Substitutions in a nanobody against ribosomal protein uS19

The target is small ribosomal subunit protein uS19: MARKEFKYRGLTLEALQKLSVEEFISLAGSRTRRSLIRGMKGRRATFLKRSRKDPKTVLRTHCRDMIVLPEFIGRTFAIYNGKEFVSVKILPDMIGMYFGELSPTRKRVMHTAPGKGATRASKFISLK

The starting nanobody, numbered sequentially along its chain, is: EVQLVESGGGLVKPGGSLRLSCAASGFTFSVNPMAWFRQAPGKEREFVSAINNNGRTYYADSVKGRFTISRDNAKNSLYLQMNSLRAEDTAVYYCAALLLFLPGLITADDVEYWGQGTLVTVSS

Here is the predicted structure of the unmutated complex.
């Protein structure tokens, strides 16, 4: 069965999983690279430490500015969206995104959105 | 419980060799950069060598060319091959787990977890 080839910035998943955190952050983009490395001393570092100490636990986090690292693939995190913690399983397509993009601030707006059509379904797993 | 357990220390003559080992448990060894530090009597702990999760290495100038750091992620083990030992290499050697691999900027303050240490004595 053919698989869709995943690439991030020209690298395969296998290559990405061999990178250190510093190497991945350097790959992620010039504008944010220095900021991300410096930011690994605060809230992000605390989360990273917790994730490595408890590799099987679904961690709750408010750290919406944490970048999705290759080491997180296959894990589930409960990411705060301003109101609640949303459980998100980390998939390869999410590498390089911020946690906040995976747990959007949301309203329970179904069918009632005016204008564009009957179904603007949220695909996010909420409060289940 | 996080544990780093060093072994392989001992008494060796100048010019001799030793190989240190560190067995790791209680954390995700394969994603952590790892390091060796040492502490001579009356001195602060000092950086010796580090290795990231993909095998990239960094050495203090005082040991470069004589020491070789390596790791085996399948066995959760860290190693330090020490050759051409000198009296100045006498110290307690510590296995250390780092959060980030930042060559040239690694100090004791960057260590997440410390081992208990193994004594290396280089003496005639």
């Amino acid at each position: 069965m053919a698989r869709k080839e995943f690439k991030y910035r020209g690298l395969t998943l296998e290559a990405l999983q061999k990178l250190s955190v510093e190497e991945f952050i350097s790959l992620a983009g010039s504008r944010t690279r220095r900021s991300l490395i410096r930011g690994m001393k605060g809230r992000r570092a605390t989360f990273l430490k917790r994730s490595r100490k408890d590799p099987k636990t679904v961690l709750r986090t408010h750290c919406r500015d944490m970048i999705v690292l290759p080491e997180f693939i296959g894990r589930t995190f409960a990411i705060y969206n301003g109101k609640e913690f949303v459980s998100v399983k980390i998939l390869p397509d999410m590498i390089g995104m911020y946690f906040g993009e995976l747990s959007p601030t949301r309203k329970r707006v179904m069918h009632t959105a005016p204008g564009k059509g009957a179904t603007r379904a949220s695909k996010f797993i909420s409060l289940k | 419980e996080v544990q780093l357990v060093e072994s392989g220390g001992g008494l060796v003559k100048p010019g001799g060799s030793l190989r240190l080992s560190c067995a790791a448990s209680g954390f995700t060894f394969s994603v952590n950069p790892m390091a060796w530090f040492r502490q001579a009597p009356g001195k602060e702990r000092e950086f010796v060598s580090a290795i990231n999760n993909n095998g990239r290495t960094y050495y203090a100038d005082s040991v470069k060319g004589r020491f070789t750091i390596s790791r085996d992620n399948a066995k959760n083990s860290l190693y330090l091959q020490m050759n051409s030992l000198r009296a100045e290499d006498t110290a307690v050697y510590y296995c250390a787990a780092l959060l980030l691999f930042l060559p040239g900027l690694i100090t004791a303050d960057d260590v997440e977890y410390w081992g208990q240490g193994t004594l290396v004595t280089v003496s005639s």

All structures and binding effects here are computed, and would need experiments to confirm them.

Step 1. Does N54→Y/E112→D cost the binder anything in predicted binding?

Result: Yes, some binding is lost. CDR2 gains an aromatic ring and an acidic side chain in CDR3 shortens. Neither the start nor this variant can be placed reliably on the target, so contacts offer no explanation.

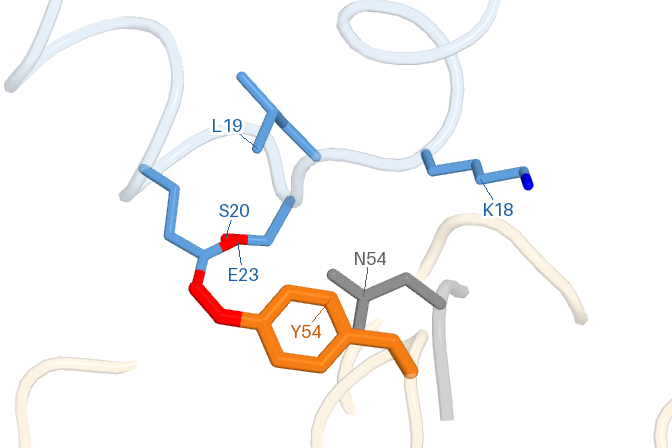
Binder N54→Y near target K18, L19, S20 and E23, with the old side chain gray, the new one orange and target residues blue. In every panel, a dashed line is a polar contact in that particular model; a bond that most other predictions lack is treated as absent in the text.

Step 2. If the L99→Y/F101→P/P103→M variant were made, would it lose grip?

Result: Yes, its grip is expected to loosen. Moving a proline could reshape CDR3, but the binding geometry remains unresolved.

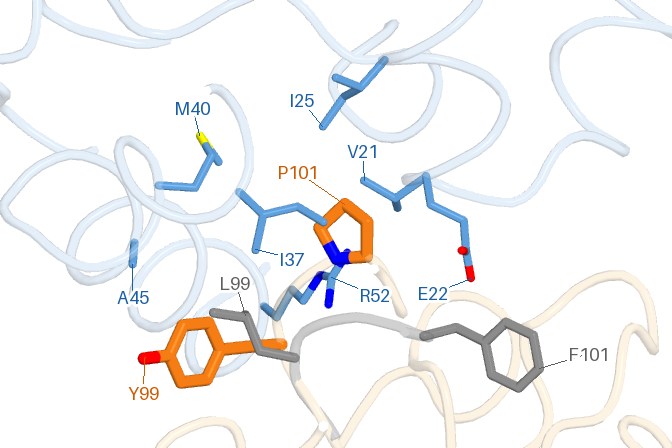
Binder L99→Y/F101→P with target V21, E22, I25, I37, M40, A45 and R52.

Step 3. Is the T28→R/L100→I variant a weaker or stronger partner?

Result: Weaker, the prediction suggests. CDR1 gains a positive charge and a CDR3 side chain branches closer to the backbone, with no dependable contacts to interpret.

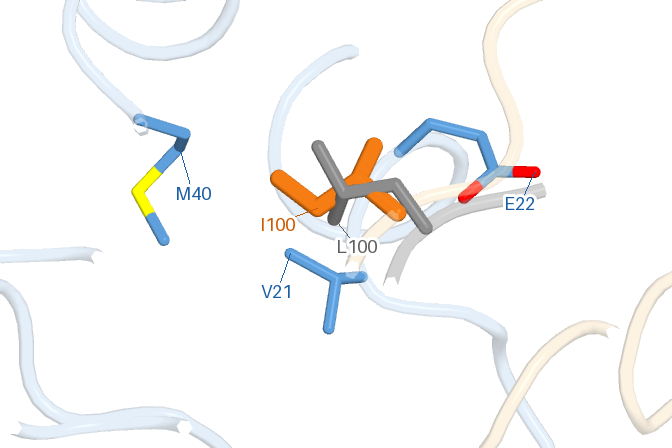
Binder L100→I with target V21, E22 and M40.

Step 4. Does N54→Q/L100→Y/Y113→D weaken the interaction?

Result: Yes, the modelled interaction weakens. A longer amide enters CDR2, while CDR3 gains one ring and trades another for an acid. Where they would meet the target is uncertain.

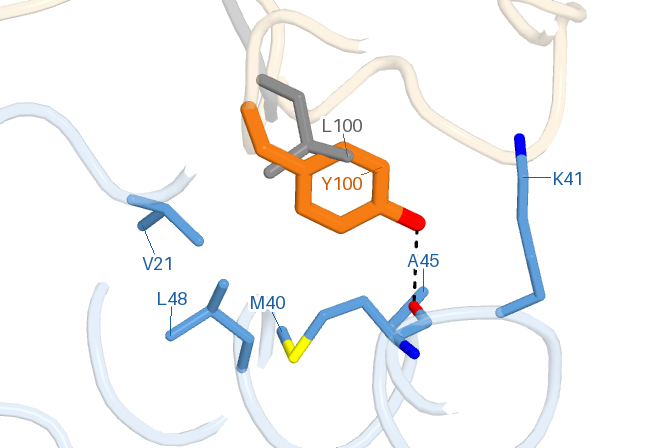
Binder L100→Y with target V21, M40, K41, A45 and L48.

Step 5. Does F101→R/Y113→W help or hurt?

Result: It hurts predicted binding. One CDR3 aromatic becomes positively charged and another grows, and the binder still finds no convincing position.

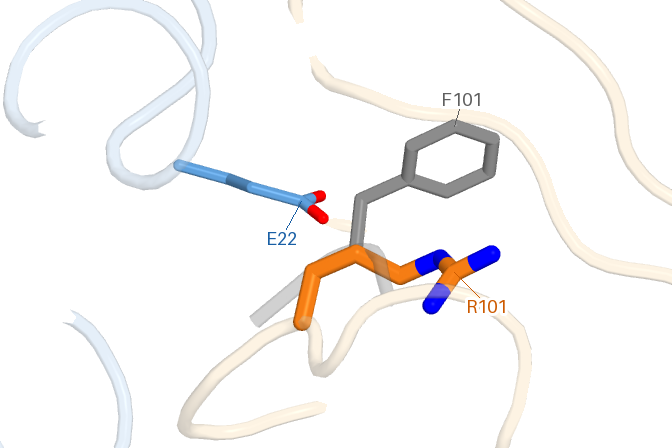
Binder F101→R with target E22.

Step 6. Does N54→F/L99→R cost us any binding?

Result: Yes, computed binding falls. CDR2 becomes more hydrophobic and CDR3 swaps a leucine for a charge, but the complex is too uncertain to show which matters.

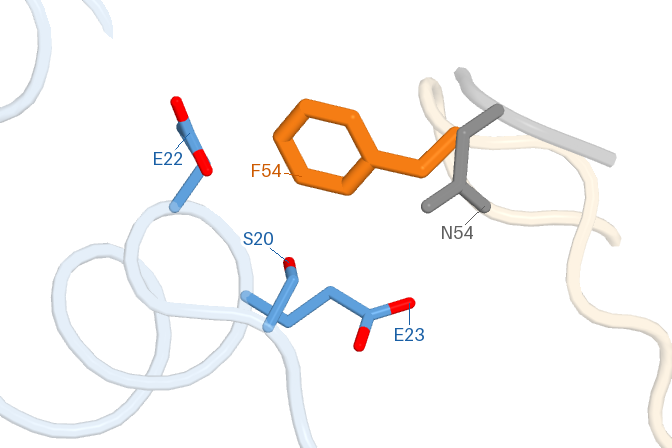
Binder N54→F with target S20, E22 and E23, the old binder overlaid on the new pose.

Step 7. Would a binder carrying V31→H/L99→E/F101→N lose grip?

Result: Yes, a looser grip is predicted. Hydrophobic residues in CDR1 and CDR3 turn polar, perhaps leaving less surface to bury, though no reliable structure supports this.

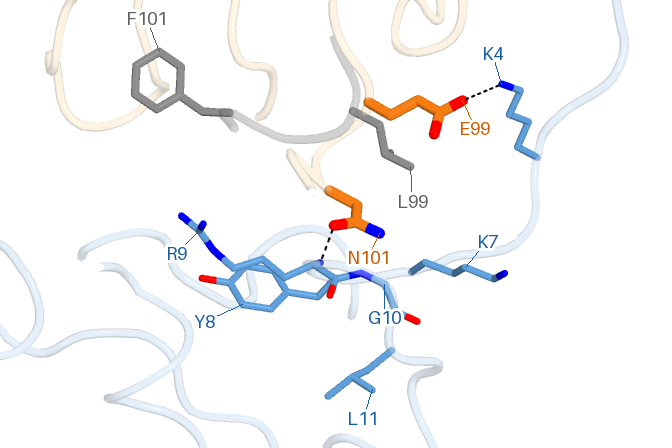
Binder L99→E/F101→N with target K4 and K7 through L11, the old binder overlaid on the new pose.

Step 8. Does L99→W/L102→N make a weaker or stronger partner?

Result: Weaker, by prediction. One CDR3 leucine becomes bulkier and another polar, again without a trustworthy placement. The starting design remains the running best.

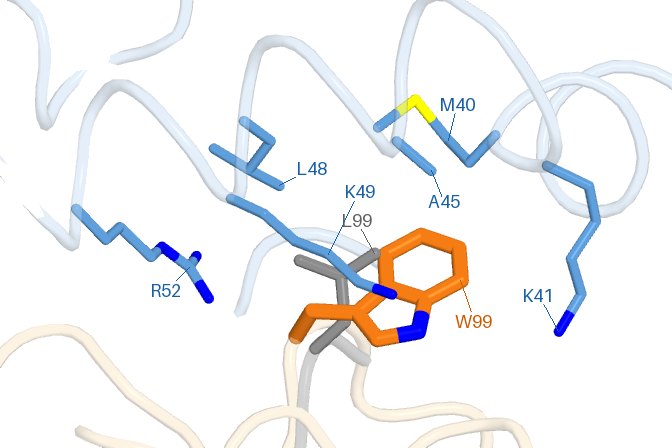
Binder L99→W with target M40, K41, A45, L48, K49 and R52.

Step 9. Does N32→T/R56→K/E112→M weaken the interaction?

Result: No, the predicted interaction tightens, and this becomes the running best. The binder now has a credible position. In CDR3, M112 rests against target K49, a reasonable pairing because lysine has a long hydrocarbon stem. T32 in CDR1 only grazes target R52, as K56 in CDR2 does target E23. No single substitution can claim the gain.

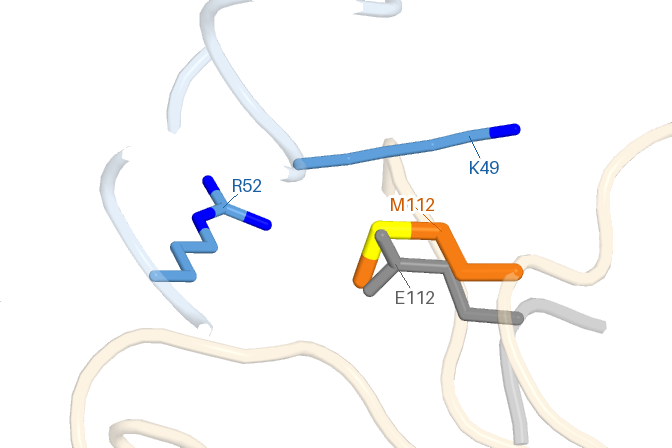
Binder E112→M with target K49 and R52.

Step 10. Does adding N53→Y/L98→D/F101→Y help or hurt?

Result: It hurts predicted binding badly, and the placement becomes unreliable again. Before, binder N53 hydrogen-bonds to the backbone of target K18 and lies against target S20. Binder F101 leans on target E22 and bonds to it through its own backbone, while binder L98 skims target R52. Added bulk or charge may disrupt this arrangement.

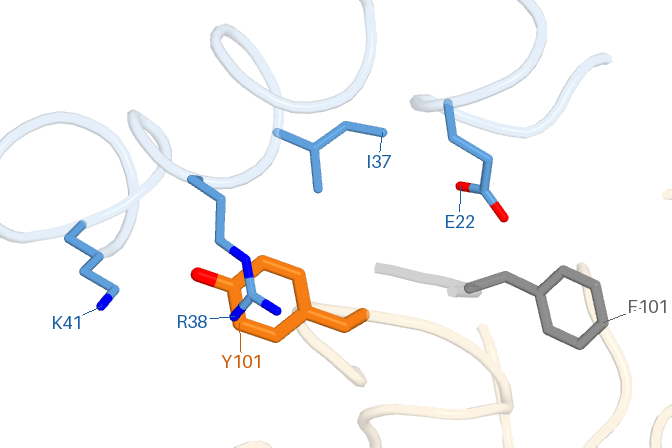
Binder F101→Y with target E22, I37, R38 and K41, the variant overlaid on the earlier design's pose.

Step 11. Does P33→Y/N52→V cost us anything?

Result: Yes, predicted binding drops. Binder P33 in CDR1 hardly reaches target R52, whereas Y33 lies against target S20 and V21 and hydrogen-bonds to target E22 and the V21 backbone. In CDR2, V52 loses the asparagine's light touch on target S20, and elsewhere binder F101 stops packing against target E22. Further contacts form with target K18 and K49, so contacts alone do not explain the drop.

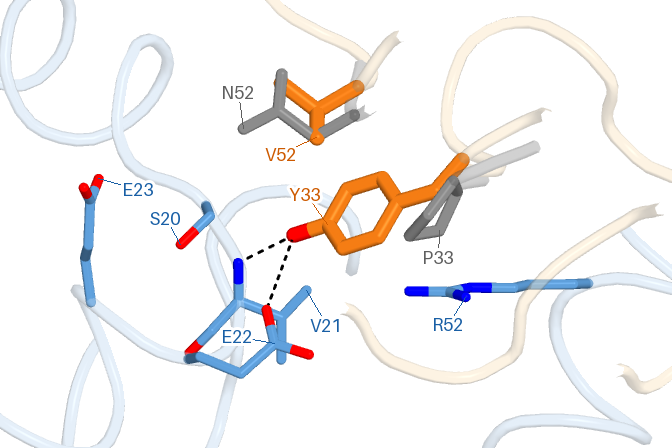
Binder P33→Y/N52→V with target S20, V21, E22, E23 and R52.

Step 12. If the L105→R/Y113→E variant were made, would it lose grip?

Result: No, its grip is expected to tighten, and both CDR3 substitutions join the running best. Where binder Y113 only brushes target K49 and K53, E113 forms a salt bridge with K53. Binder position 105 shifts its light contact from target R34 to I37, R38 and G39. New hydrogen bonds link binder Y58 to target E22 and the binder L98 backbone to target R52. Charge pairing plausibly contributes, but is not tested alone.

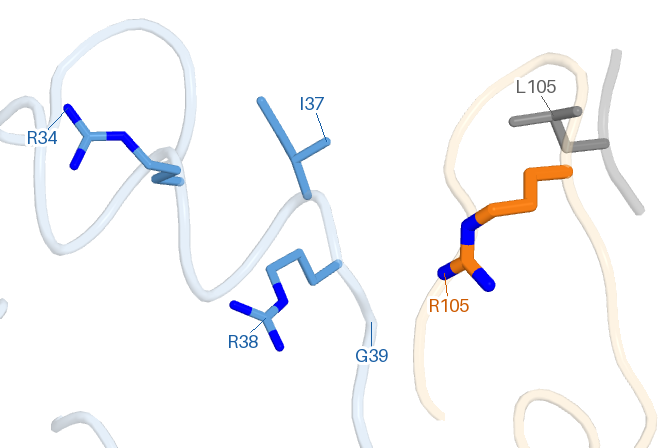
Binder L105→R with target R34, I37, R38 and G39.

Step 13. Is the M112→E/E113→Y variant a weaker or stronger partner?

Result: Weaker, it appears from the prediction. Both positions return to their starting residues. Binder E112 forms a salt bridge with target K49 and binder Y113 rests against that same lysine, but the bridge to target K53 disappears, along with the hydrogen bonds from binder Y58 and L98. Where the acid sits may matter more than simply having a salt bridge.

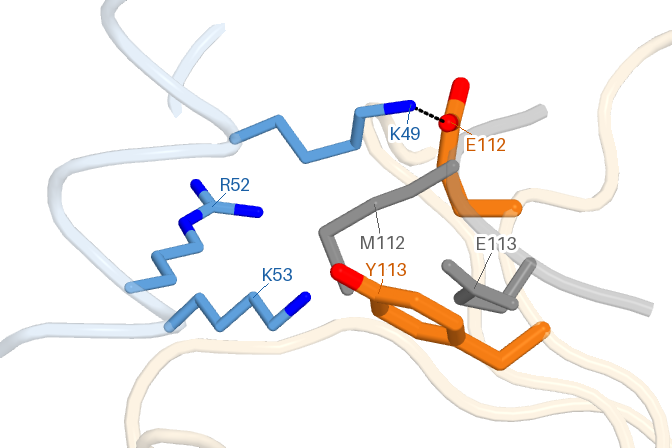
Binder M112→E/E113→Y with target K49, R52 and K53.

Step 14. Does T28→A/L100→Q/E113→Y weaken the interaction?

Result: Yes, the computed interaction weakens. Binder L100 nestles among hydrophobic target residues V21, M40 and L48, while the polar Q100 lies against only target G39 and M40. The bridge to target K53 goes again. Binder A28 keeps the backbone-to-backbone bond with target R52 and gains packing there, but lacks the threonine's side-chain hydrogen bond. Any of these losses could contribute.

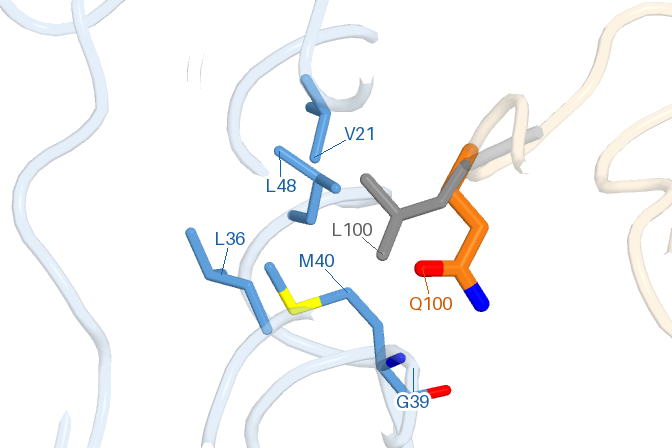
Binder L100→Q with target V21, L36, G39, M40 and L48.

Step 15. Does T28→N/A108→E help or hurt?

Result: It helps predicted binding, and both substitutions carry forward. Like alanine, N28 in CDR1 keeps the backbone bond to target R52 and trades a side-chain hydrogen bond for packing. Binder L100 also gains contact with target G39. Neither A108 nor E108 in CDR3 touches the target consistently. Longer-range attraction to this basic protein is possible, but the contacts leave the cause open.

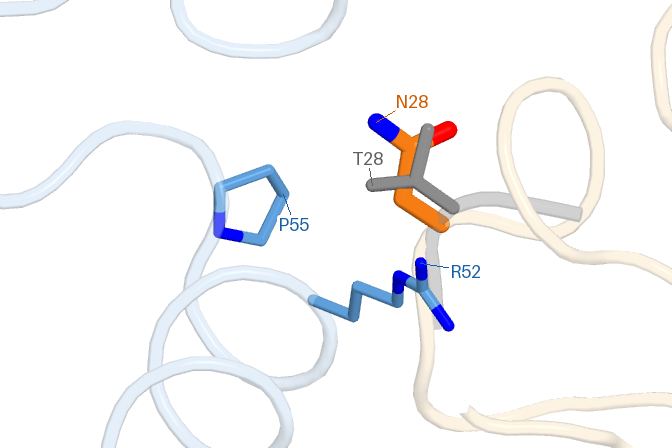
Binder T28→N with target R52 and P55.

Step 16. Does F27→L/L98→F cost us any binding?

Result: Yes, the predicted loss is large. Direct contacts change little: binder L27 still grazes target R52, and binder F98 keeps its backbone bond to that residue. However, binder N52, Y58 and L100 lose packing against target S20, E22 and G39, respectively. The original side chains may support the shapes of the binding loops.

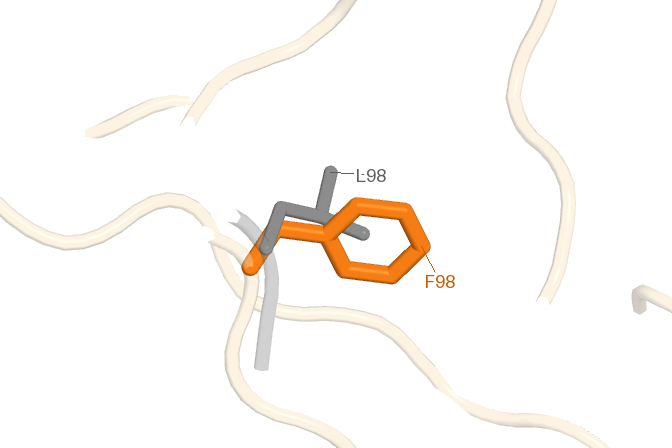
Binder L98→F, with no target residue close enough to draw.

Step 17. Would a binder carrying G26→R/F27→G/L102→I lose grip?

Result: Yes, its modelled grip loosens greatly. Binder L102 sits against target E22, I25 and I37, whereas I102 merely skims E22 and I37. In CDR1, R26 makes no lasting contact, and G27 lacks a ring that may brace the loop. Binder Y58 also lets go of target E22, and gains such as a salt bridge from binder K56 to target E23 apparently do not compensate.

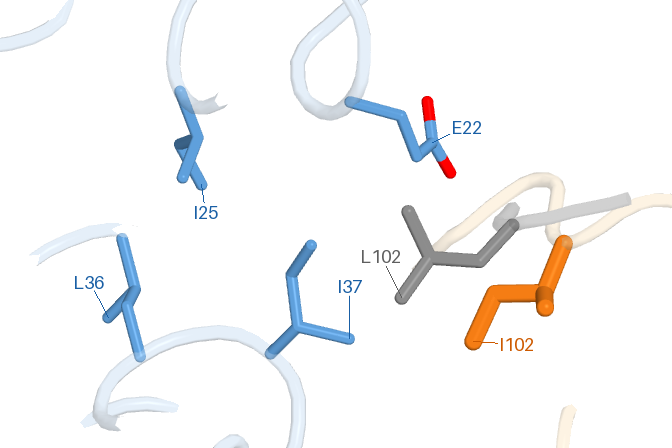
Binder L102→I with target E22, I25, L36 and I37.

The overall best comes from step 15 and carries T28→N/N32→T/R56→K/L105→R/A108→E/E112→M/Y113→E. It is predicted to bind far better than the start, with moderate confidence in its interface.

Its sequence is: EVQLVESGGGLVKPGGSLRLSCAASGFNFSVTPMAWFRQAPGKEREFVSAINNNGKTYYADSVKGRFTISRDNAKNSLYLQMNSLRAEDTAVYYCAALLLFLPGRITEDDVMEWGQGTLVTVSS

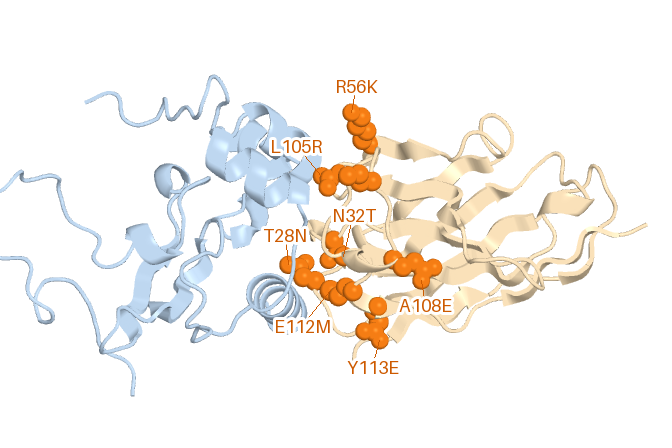
The whole final complex, with the target pale blue, the binder pale orange and side chains that differ from the start as orange spheres.

What does this target want from a binder? The predictions favor a hydrophobic CDR3 center, with binder L99 against target A45, L48 and K49, binder L100 against target V21 and G39, and binder L102 against target E22, I25 and I37. Beside it they favor hydrogen-bonding side chains: binder N52 and Y58 for target E22, and binder N53 and N54 for the target backbone at L19 and K18. Target R52 is held by the binder's backbone at positions 28, 98 and 99.

For the target's lysines, the predictions favor acids at binder positions 109 and 113, paired with K41 and K53, and methionine at 112 against K49. The E113 bridge is less certain, since it appears in step 12 but is not among the final design's main contacts.

The predictions argue against replacing the central leucines, even with isoleucine, putting aromatic rings at binder positions 53 and 54, or disturbing binder F27 and L98, whose side chains may matter despite little direct contact. Because every step combines substitutions, each of these preferences remains an inference.